# Minibinder variants against a DUF35 domain-containing protein

Target, a DUF35 domain-containing protein: MTKQIPLVDYLVLDDGDPHLMARECTHCGARFFDRRNACANCFATEFTTVPVPTEGTVRTFTIVTFAAPGIPTPFIASVVDCDGTQVRANLINIDPDPEHVHDGMKVRLATYAIGTDAQGTEAIGFGFEPAT

Starting binder: GRRYRARRERIARTTDPYAAMQLIVEEYLIDPLLSRGGRNILTFDPEDKTLRAEVEIREEDVAEVRERLDEVADELREIPEFEDITVEAEITPR

Predicted structure:
């Protein structure tokens, strides 16, 4: 059995339904993916953990044709709006050119293996792919 | 925070010029562009050592983006392989 671990701790894989978990301020509803002691919006200190919708809309993107060795190019850096939750992630499984990528585009969460360690464990990342 | 300090330390330790370029461009250009919206294309041509930015962004953000491009150019020129880098921009207000 191939072991798989998420690259980031807010990506959940284990039910066969991959999704992101956000920390939501219980006072104002602002959402964050990092650990923090206080809400950046209202400064309250209590959070709950909530699932983020896996479908979203591209808010903005940047196509980049260069990268460190071993990283495929071009790639698309983006911010995806998942029903009010902003997610920084790459767009994947789409031709990385201006004719195929536009703001307002409907997308959905997708996972992929980034690499495998010496023990055979796969690191799993995520991005967003066209929903249609 | 610790992630910011770790990134700065990785930039300082990076020996591959393209890896250093990626870290610099991400911090000084890609992240600021994504925070402001719009559609952007960043291209590097290794034959003429030119970084080209095609940026479509709100008029009110144009001056800041130009400042970020100047900062990127200055930071990249600290890398010996990119001392003579050209940074070109086409900024379209929307």
């Amino acid at each position: 059995m191939t072991k798989q671990i998420p690259l980031v701790d807010y990506l959940v894989l284990d039910d066969g339904d991959p999704h992101l978990m956000a920390r939501e301020c219980t006072h104002c509803g602002a959402r964050f993916f990092d650990r923090r002691n206080a809400c950046a919006n209202c400064f309250a200190t209590e959070f709950t953990t909530v699932p983020v919708p896996t479908e979203g809309t591209v808010r903005t993107f940047t196509i980049v044709t260069f990268a460190a060795p071993g990283i495929p190019t071009p790639f698309i850096a983006s911010v995806v709006d998942c029903d009010g939750t902003q997610v920084r992630a790459n767009l994947i499984n789409i031709d990385p050119d201006p004719e195929h990528v536009h703001d307002g585009m409907k997308v959905r969460l997708a996972t992929y293996a980034i690499g495998t360690d010496a023990q055979g464990t796969e690191a799993i990342g995520f991005g967003f792919e066209p929903a249609t | 925070g610790r992630r910011y300090r770790a990134r700065r330390e990785r930039i300082a330790r990076t020996t591959d010029p393209y890896a250093a370029m990626q870290l610099i461009v991400e911090e000084y250009l890609i992240d600021p562009l994504l925070s402001r919206g719009g559609r952007n294309i960043l291209t590097f041509d290794p034959e003429d050592k030119t970084l080209r930015a095609e940026v479509e962004i709100r008029e009110e953000d144009v001056a800041e983006v130009r400042e970020r491009l100047d900062e990127v150019a200055d930071e990249l020129r600290e890398i010996p392989e990119f001392e003579d880098i050209t940074v070109e921009a086409e900024i379209t207000p929307r």

All structures and binding effects here are computed predictions, and however plausible, none was measured.

1. The binder edit Arg94→Trp replaced a loop residue that only grazed the target's Asp103. Predicted binding was essentially unchanged, and the starting design remained the incumbent. Trp94 found no lasting contact, suggesting that this position contributed little.

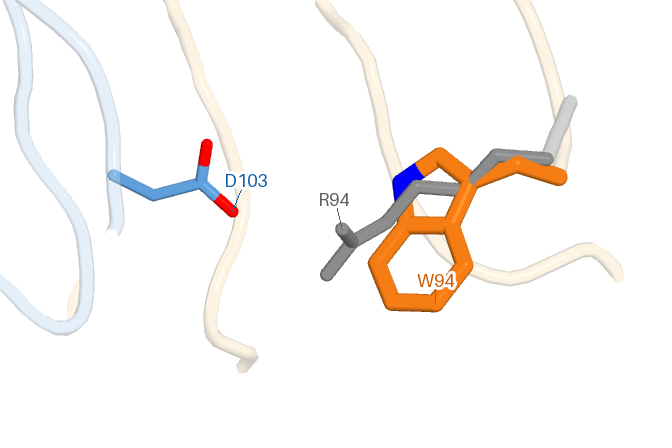
Arg94→Trp near target Asp103, with the old side chain gray, the new one orange and target residues blue. Here and below, any dashes link polar atoms that lie close in one sampled model; only those that persist from model to model count as bonds in the text.

2. Met21→Ile changed a helix residue lying against target Phe66, and Leu42→Ile a strand residue that touched target Thr62 and paired with the backbone of Ile63 and Thr65. The result was a predicted loss. Ile42 kept the pairing and reached Phe66, but Ile21 scarcely met that ring, and the binder's Leu42 and Phe44 backbone positions each gave up a hydrogen bond to Thr65. Either branched replacement could have been responsible.

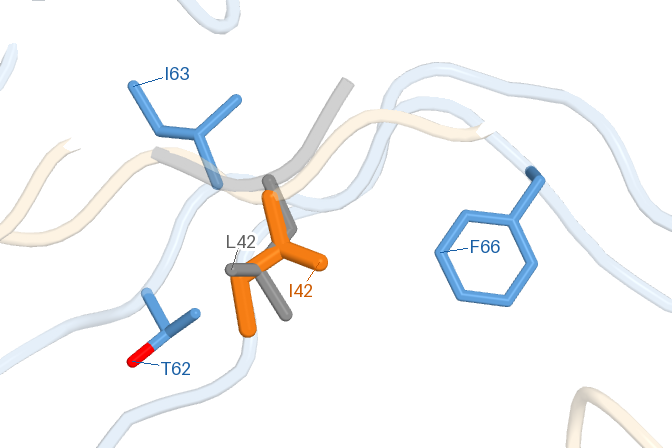
Leu42→Ile with target Thr62, Ile63 and Phe66.

3. Asn40→Asp altered a strand residue that paired with target Phe61 and Ile63 and also hydrogen-bonded to Thr62 and the Phe61 backbone. This edit was expected to hurt. Asp40 preserved the pairing but lost both additional bonds. Aspartate lacks the amide's hydrogen-bond donor, which probably made it a poor partner for the target's strand edge.

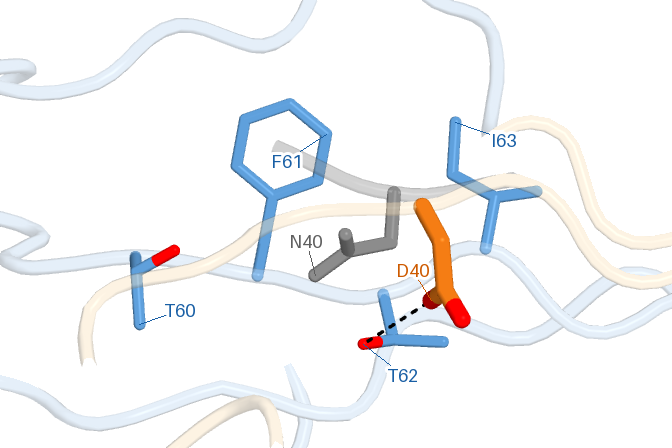
Asn40→Asp with target Thr60, Phe61, Thr62 and Ile63.

4. Ala19→Leu, at a helix position brushing target Ala68 and Pro69, accompanied Asn40→Glu in the pairing strand. The variant was a far poorer predicted binder. Leu19 rested on Ala68, while Glu40 bonded to target Thr62 but lost its bonds to Phe61. A longer acid may have disturbed the pairing, although Leu19 could have contributed.

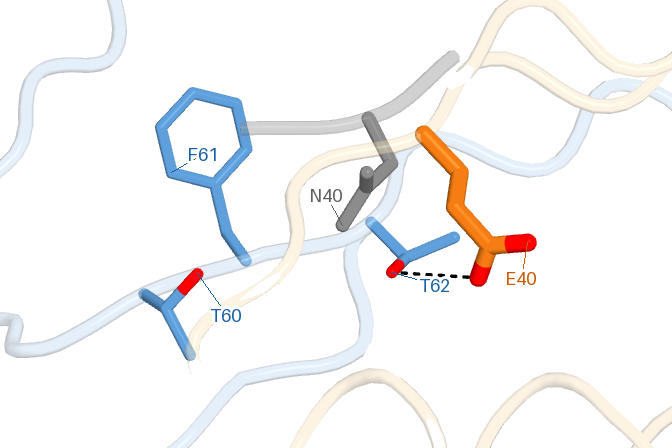
Asn40→Glu with target Thr60, Phe61 and Thr62.

5. Gln22→Arg and Val25→Tyr enlarged neighboring helix residues. Gln22 had touched target Ala67 and bonded to the Ala68 backbone, and Val25 had contacted target Phe66. A large predicted loss followed. Arg22 reached target Phe66 and Ile71, and Tyr25 added Val64, but the binder's Thr43, Phe44 and Leu51 all lost contacts. The added bulk may have pushed the binder's sheet away.

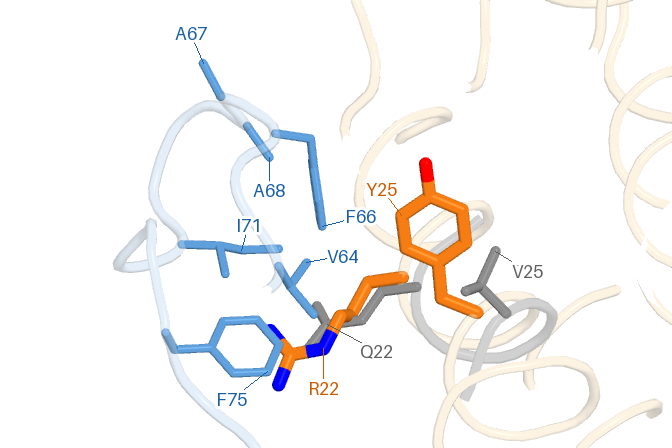
Gln22→Arg and Val25→Tyr with target Val64, Phe66, Ala67, Ala68, Ile71 and Phe75.

6. Gln22→Phe removed the amide bonded to target Ala68, and Leu42→Gln replaced the leucine against target Thr62. Together they were expected to hurt greatly. The complex could not be modelled with confidence, so no contacts explained the result or separated the edits.

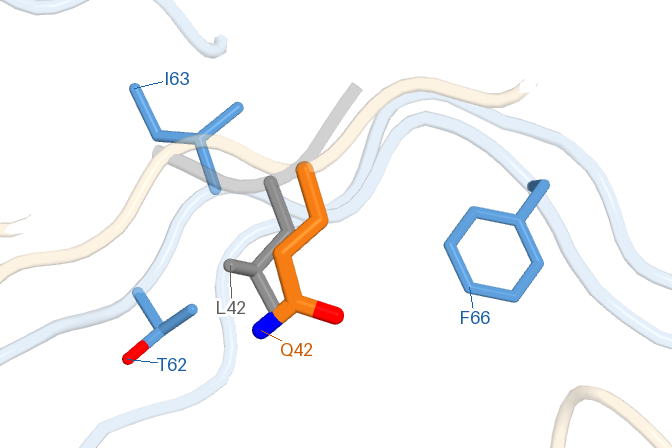
Leu42→Gln with target Thr62, Ile63 and Phe66.

7. Asp16→Val changed a loop residue touching target Pro69, while Phe44→Leu changed a strand residue that met target Phe66 and bonded through its backbone to Thr65. This gave a poorer predicted binder. Val16 made no stable contact, and Leu44 kept Phe66 but lost the hydrogen bond. Losing the loop contact or the aromatic ring might have mattered.

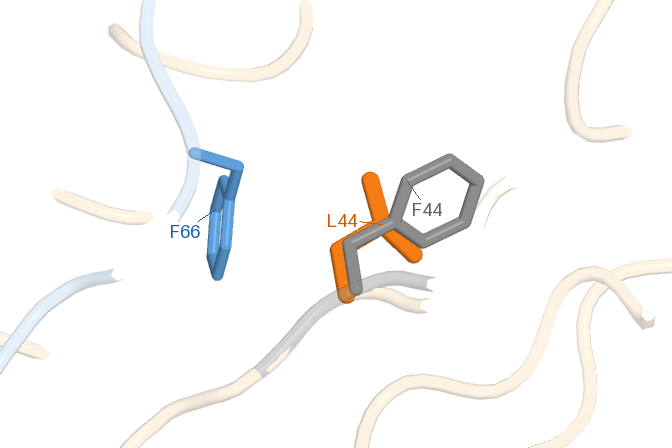
Phe44→Leu with target Phe66.

8. Val25→Phe put a ring where a small helix side chain had met target Phe66. The predicted loss was large. Phe25 still touched Phe66, but binder Asp16 left target Pro69, and binder Gly38 lost its pairing with target Phe61. Such distant changes suggested that the ring was too big and shifted the binder.

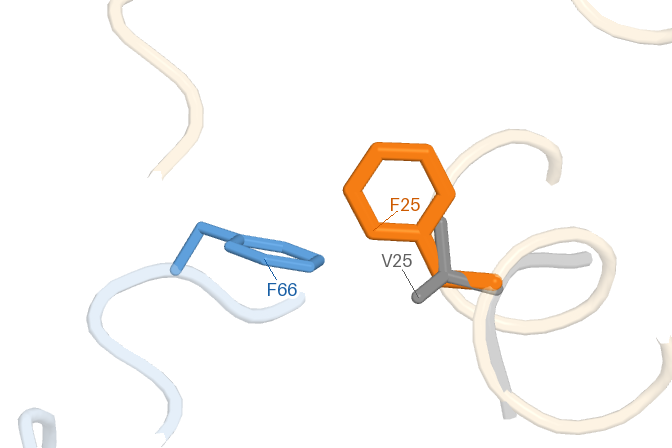
Val25→Phe with target Phe66.

9. Val25→Leu lengthened the same contact with target Phe66, and Arg94→Asn changed the residue skimming target Asp103. The pair was expected to hurt. Asn94 had no persistent partner, Leu25 hardly reached Phe66, and binder Gln22 left target Ala67 and Ala68. Since position 94 had tolerated tryptophan, a poor fit at 25 was the likelier cause.

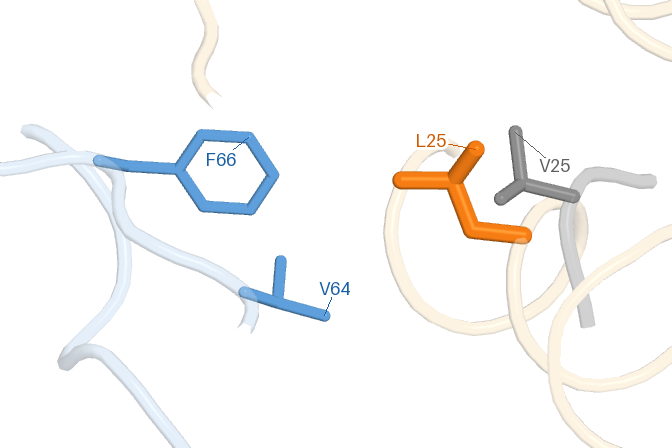
Val25→Leu with target Val64 and Phe66.

10. Gln22→Val shortened the residue beside target Ala67 and Ala68. Leu34→Phe enlarged a helix residue nestled among target Thr60, Phe61, Ala77, Ser78 and Arg88. Predicted binding stayed about level, and neither edit was kept. Val22 met target Phe66, and Phe34 gained Val79 while leaving Phe61 and Ala77. New packing may have offset the hydrogen bonds lost to Phe61 and Ala68.

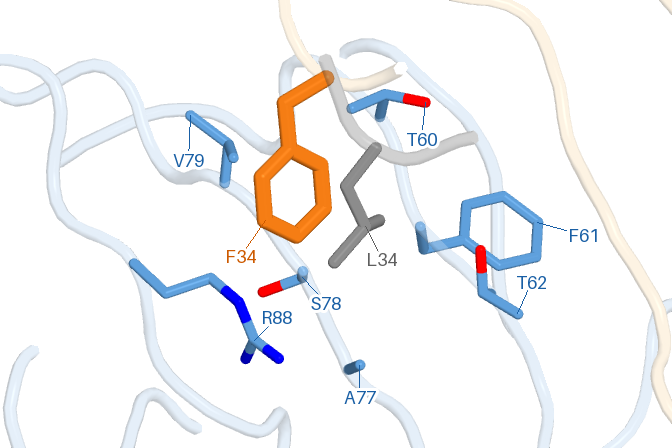
Leu34→Phe with target Thr60, Phe61, Thr62, Ala77, Ser78, Val79 and Arg88.

11. Arg39→Gln changed a strand residue lying on target Phe61. It brought a predicted gain, and this variant became the incumbent. Gln39 retained Phe61, touched target Asp103 and hydrogen-bonded to its backbone, while binder Leu42 picked up target Phe66. The shorter, neutral amide apparently had the right reach for that backbone.

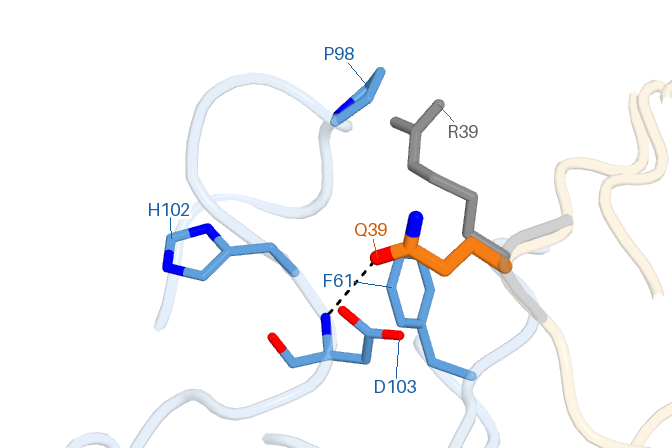
Arg39→Gln with target Phe61, Pro98, His102 and Asp103.

12. Leu51→Lys altered a residue on the binder's second strand that contacted target Phe66. The variant was a much poorer predicted binder. No reliable bound arrangement emerged to explain why, though a charge would plausibly be costly in the hydrophobic cluster around Phe66.

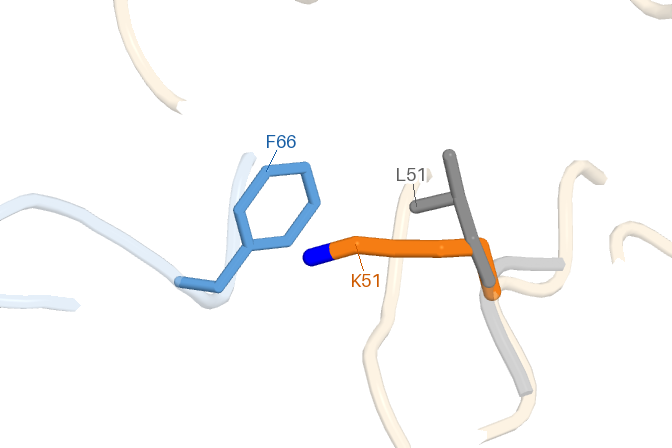
Leu51→Lys with target Phe66.

13. Gln39→Tyr replaced the amide spanning target Phe61 and Asp103, and Thr43→Asp changed a strand residue against target Thr65. The combination was expected to hurt badly. Asp43 gained a hydrogen bond to Thr65, but Tyr39 touched only Phe61, and binder Gly37 and Asn40 each lost a bond to the target strand. Losing the Asp103 contact may have been part of the cost.

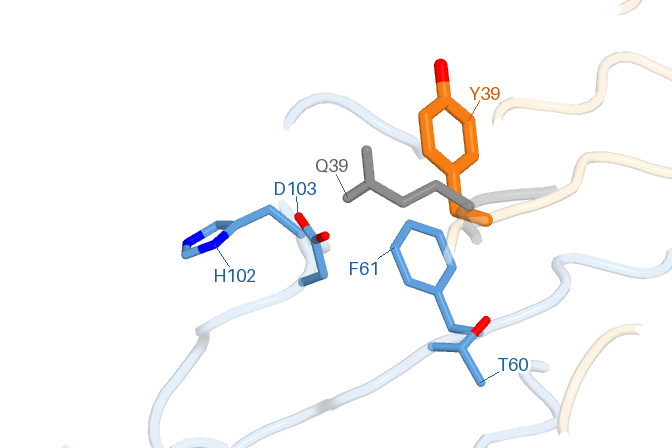
Gln39→Tyr with target Thr60, Phe61, His102 and Asp103.

14. Met21→Phe, against target Phe66, was combined with Asn40→Asp, beside target Phe61 and Thr62. The outcome was a predicted loss. Phe21 maintained its contact, and Asp40 bonded to Thr62 this time, but again lacked the extra bond to the Phe61 backbone. Asp40 had been unfavorable alone, so little could be inferred about Phe21.

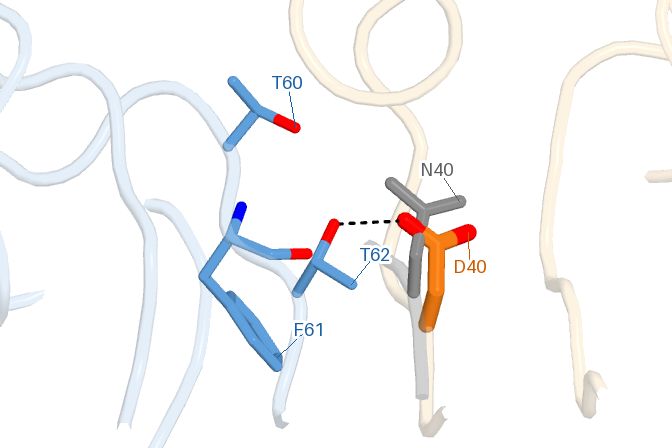
Asn40→Asp with target Thr60, Phe61 and Thr62.

15. Gln22→Met replaced the residue touching target Ala67 and Ala68, while Gln39→Arg undid the edit that had bonded to target Asp103. Predicted binding was comparable, and the incumbent stayed. Met22 lay against target Phe66, Ala67 and Phe75, whereas Arg39 touched Asp103 without the backbone bond. Because arginine had been the less favorable residue at 39, methionine probably made up the difference.

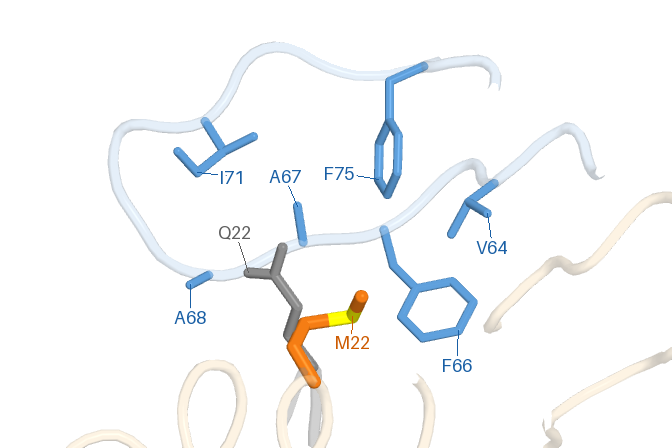
Gln22→Met with target Val64, Phe66, Ala67, Ala68, Ile71 and Phe75.

16. Gln22→Asn shortened the amide bonded to target Ala68, and Leu33→Ala trimmed a helix residue in faint contact with target Thr60 and Thr62. A large predicted loss resulted. Asn22 bonded to the target's Phe66 and Ala68 backbones, and Ala33 remained marginal, but binder Gly37, Gly38 and Gln39 lost bonds to the target. Leu33 may have supported that stretch, although the edits were not separated.

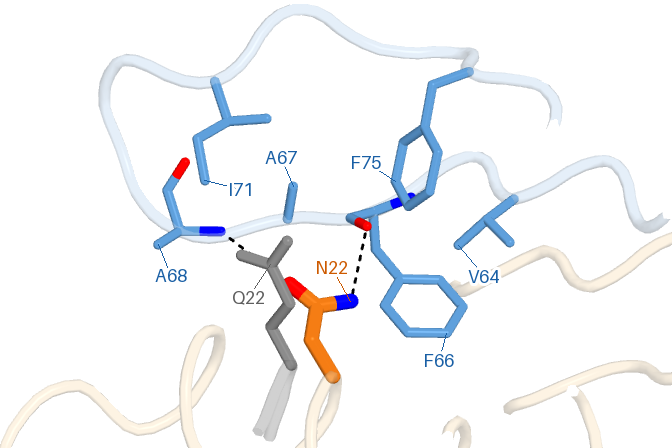
Gln22→Asn with target Val64, Phe66, Ala67, Ala68, Ile71 and Phe75.

17. Tyr18→Glu changed a helix residue grazing target Ala67, Ala68 and Pro69, and Gln39→Arg again removed the amide at target Asp103. This was a poorer predicted binder. Glu18 stayed peripheral, and Arg39 contacted only target Phe61. The reversion alone could have accounted for the decline.

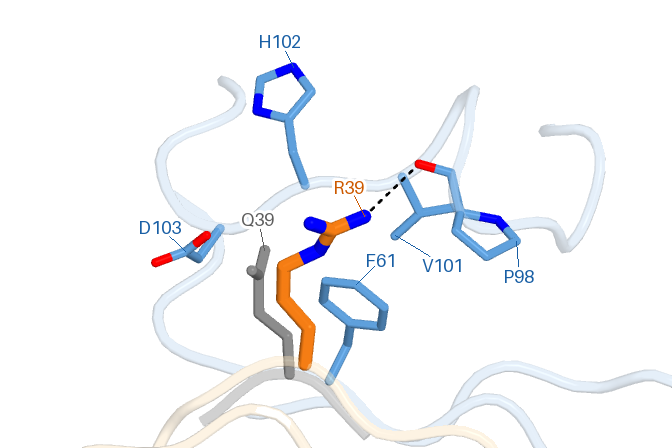
Gln39→Arg with target Phe61, Pro98, Val101, His102 and Asp103.

18. Gln22→Met, beside target Ala67 and Ala68, came with Pro93→Leu, at a strand position with no regular target contact. The edits were expected to help, and both were kept. Met22 again met target Phe66, Ala67 and Phe75, while Leu93 stayed clear. Flexible hydrophobic packing against the two rings was the likelier explanation, consistent with variant 15, though Leu93 could have acted through the fold.

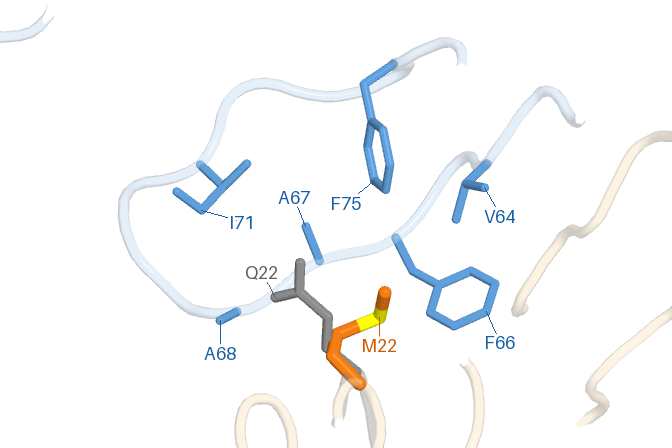
Gln22→Met with target Val64, Phe66, Ala67, Ala68, Ile71 and Phe75.

Variant 18 was the best overall, carrying Gln22→Met, Arg39→Gln and Pro93→Leu. It was a better predicted binder than the start, with a confidently modelled interface.

Final binder: GRRYRARRERIARTTDPYAAMMLIVEEYLIDPLLSRGGQNILTFDPEDKTLRAEVEIREEDVAEVRERLDEVADELREIPEFEDITVEAEITLR

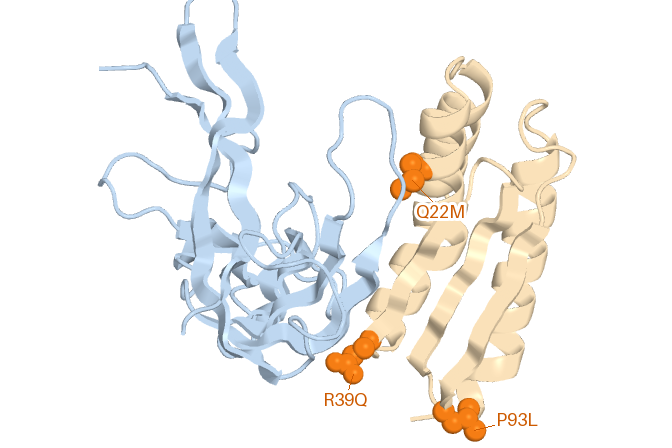
The final complex, with the target pale blue, the binder pale orange and side chains differing from the start as orange spheres.

The predictions favored a binder that paired its backbone with the target's strand from Thr60 to Thr65 and surrounded target Phe66 with hydrophobic side chains. Binder Gly38, Asn40 and Leu42 supplied the pairing. Neutral amides suited this edge: Asn40 for target Phe61 and Thr62, and Gln39 for the Asp103 backbone. Binder Met21, Met22, Val25, Leu42, Phe44 and Leu51 enclosed Phe66, with a compact side chain preferred at 25 and a flexible nonpolar one at 22, which also reached target Phe75.

Binder Leu34 covered the patch around target Ala77, and Glu26 and Asp31 formed salt bridges with target Arg88, though neither acid was varied. Binder Glu56, also unvaried, remained near the like-charged target Asp103. The predictions argued against acids at binder position 40, larger residues at 25 and lysine at 51, and new contacts often failed to pay when the strand's hydrogen bonds were lost.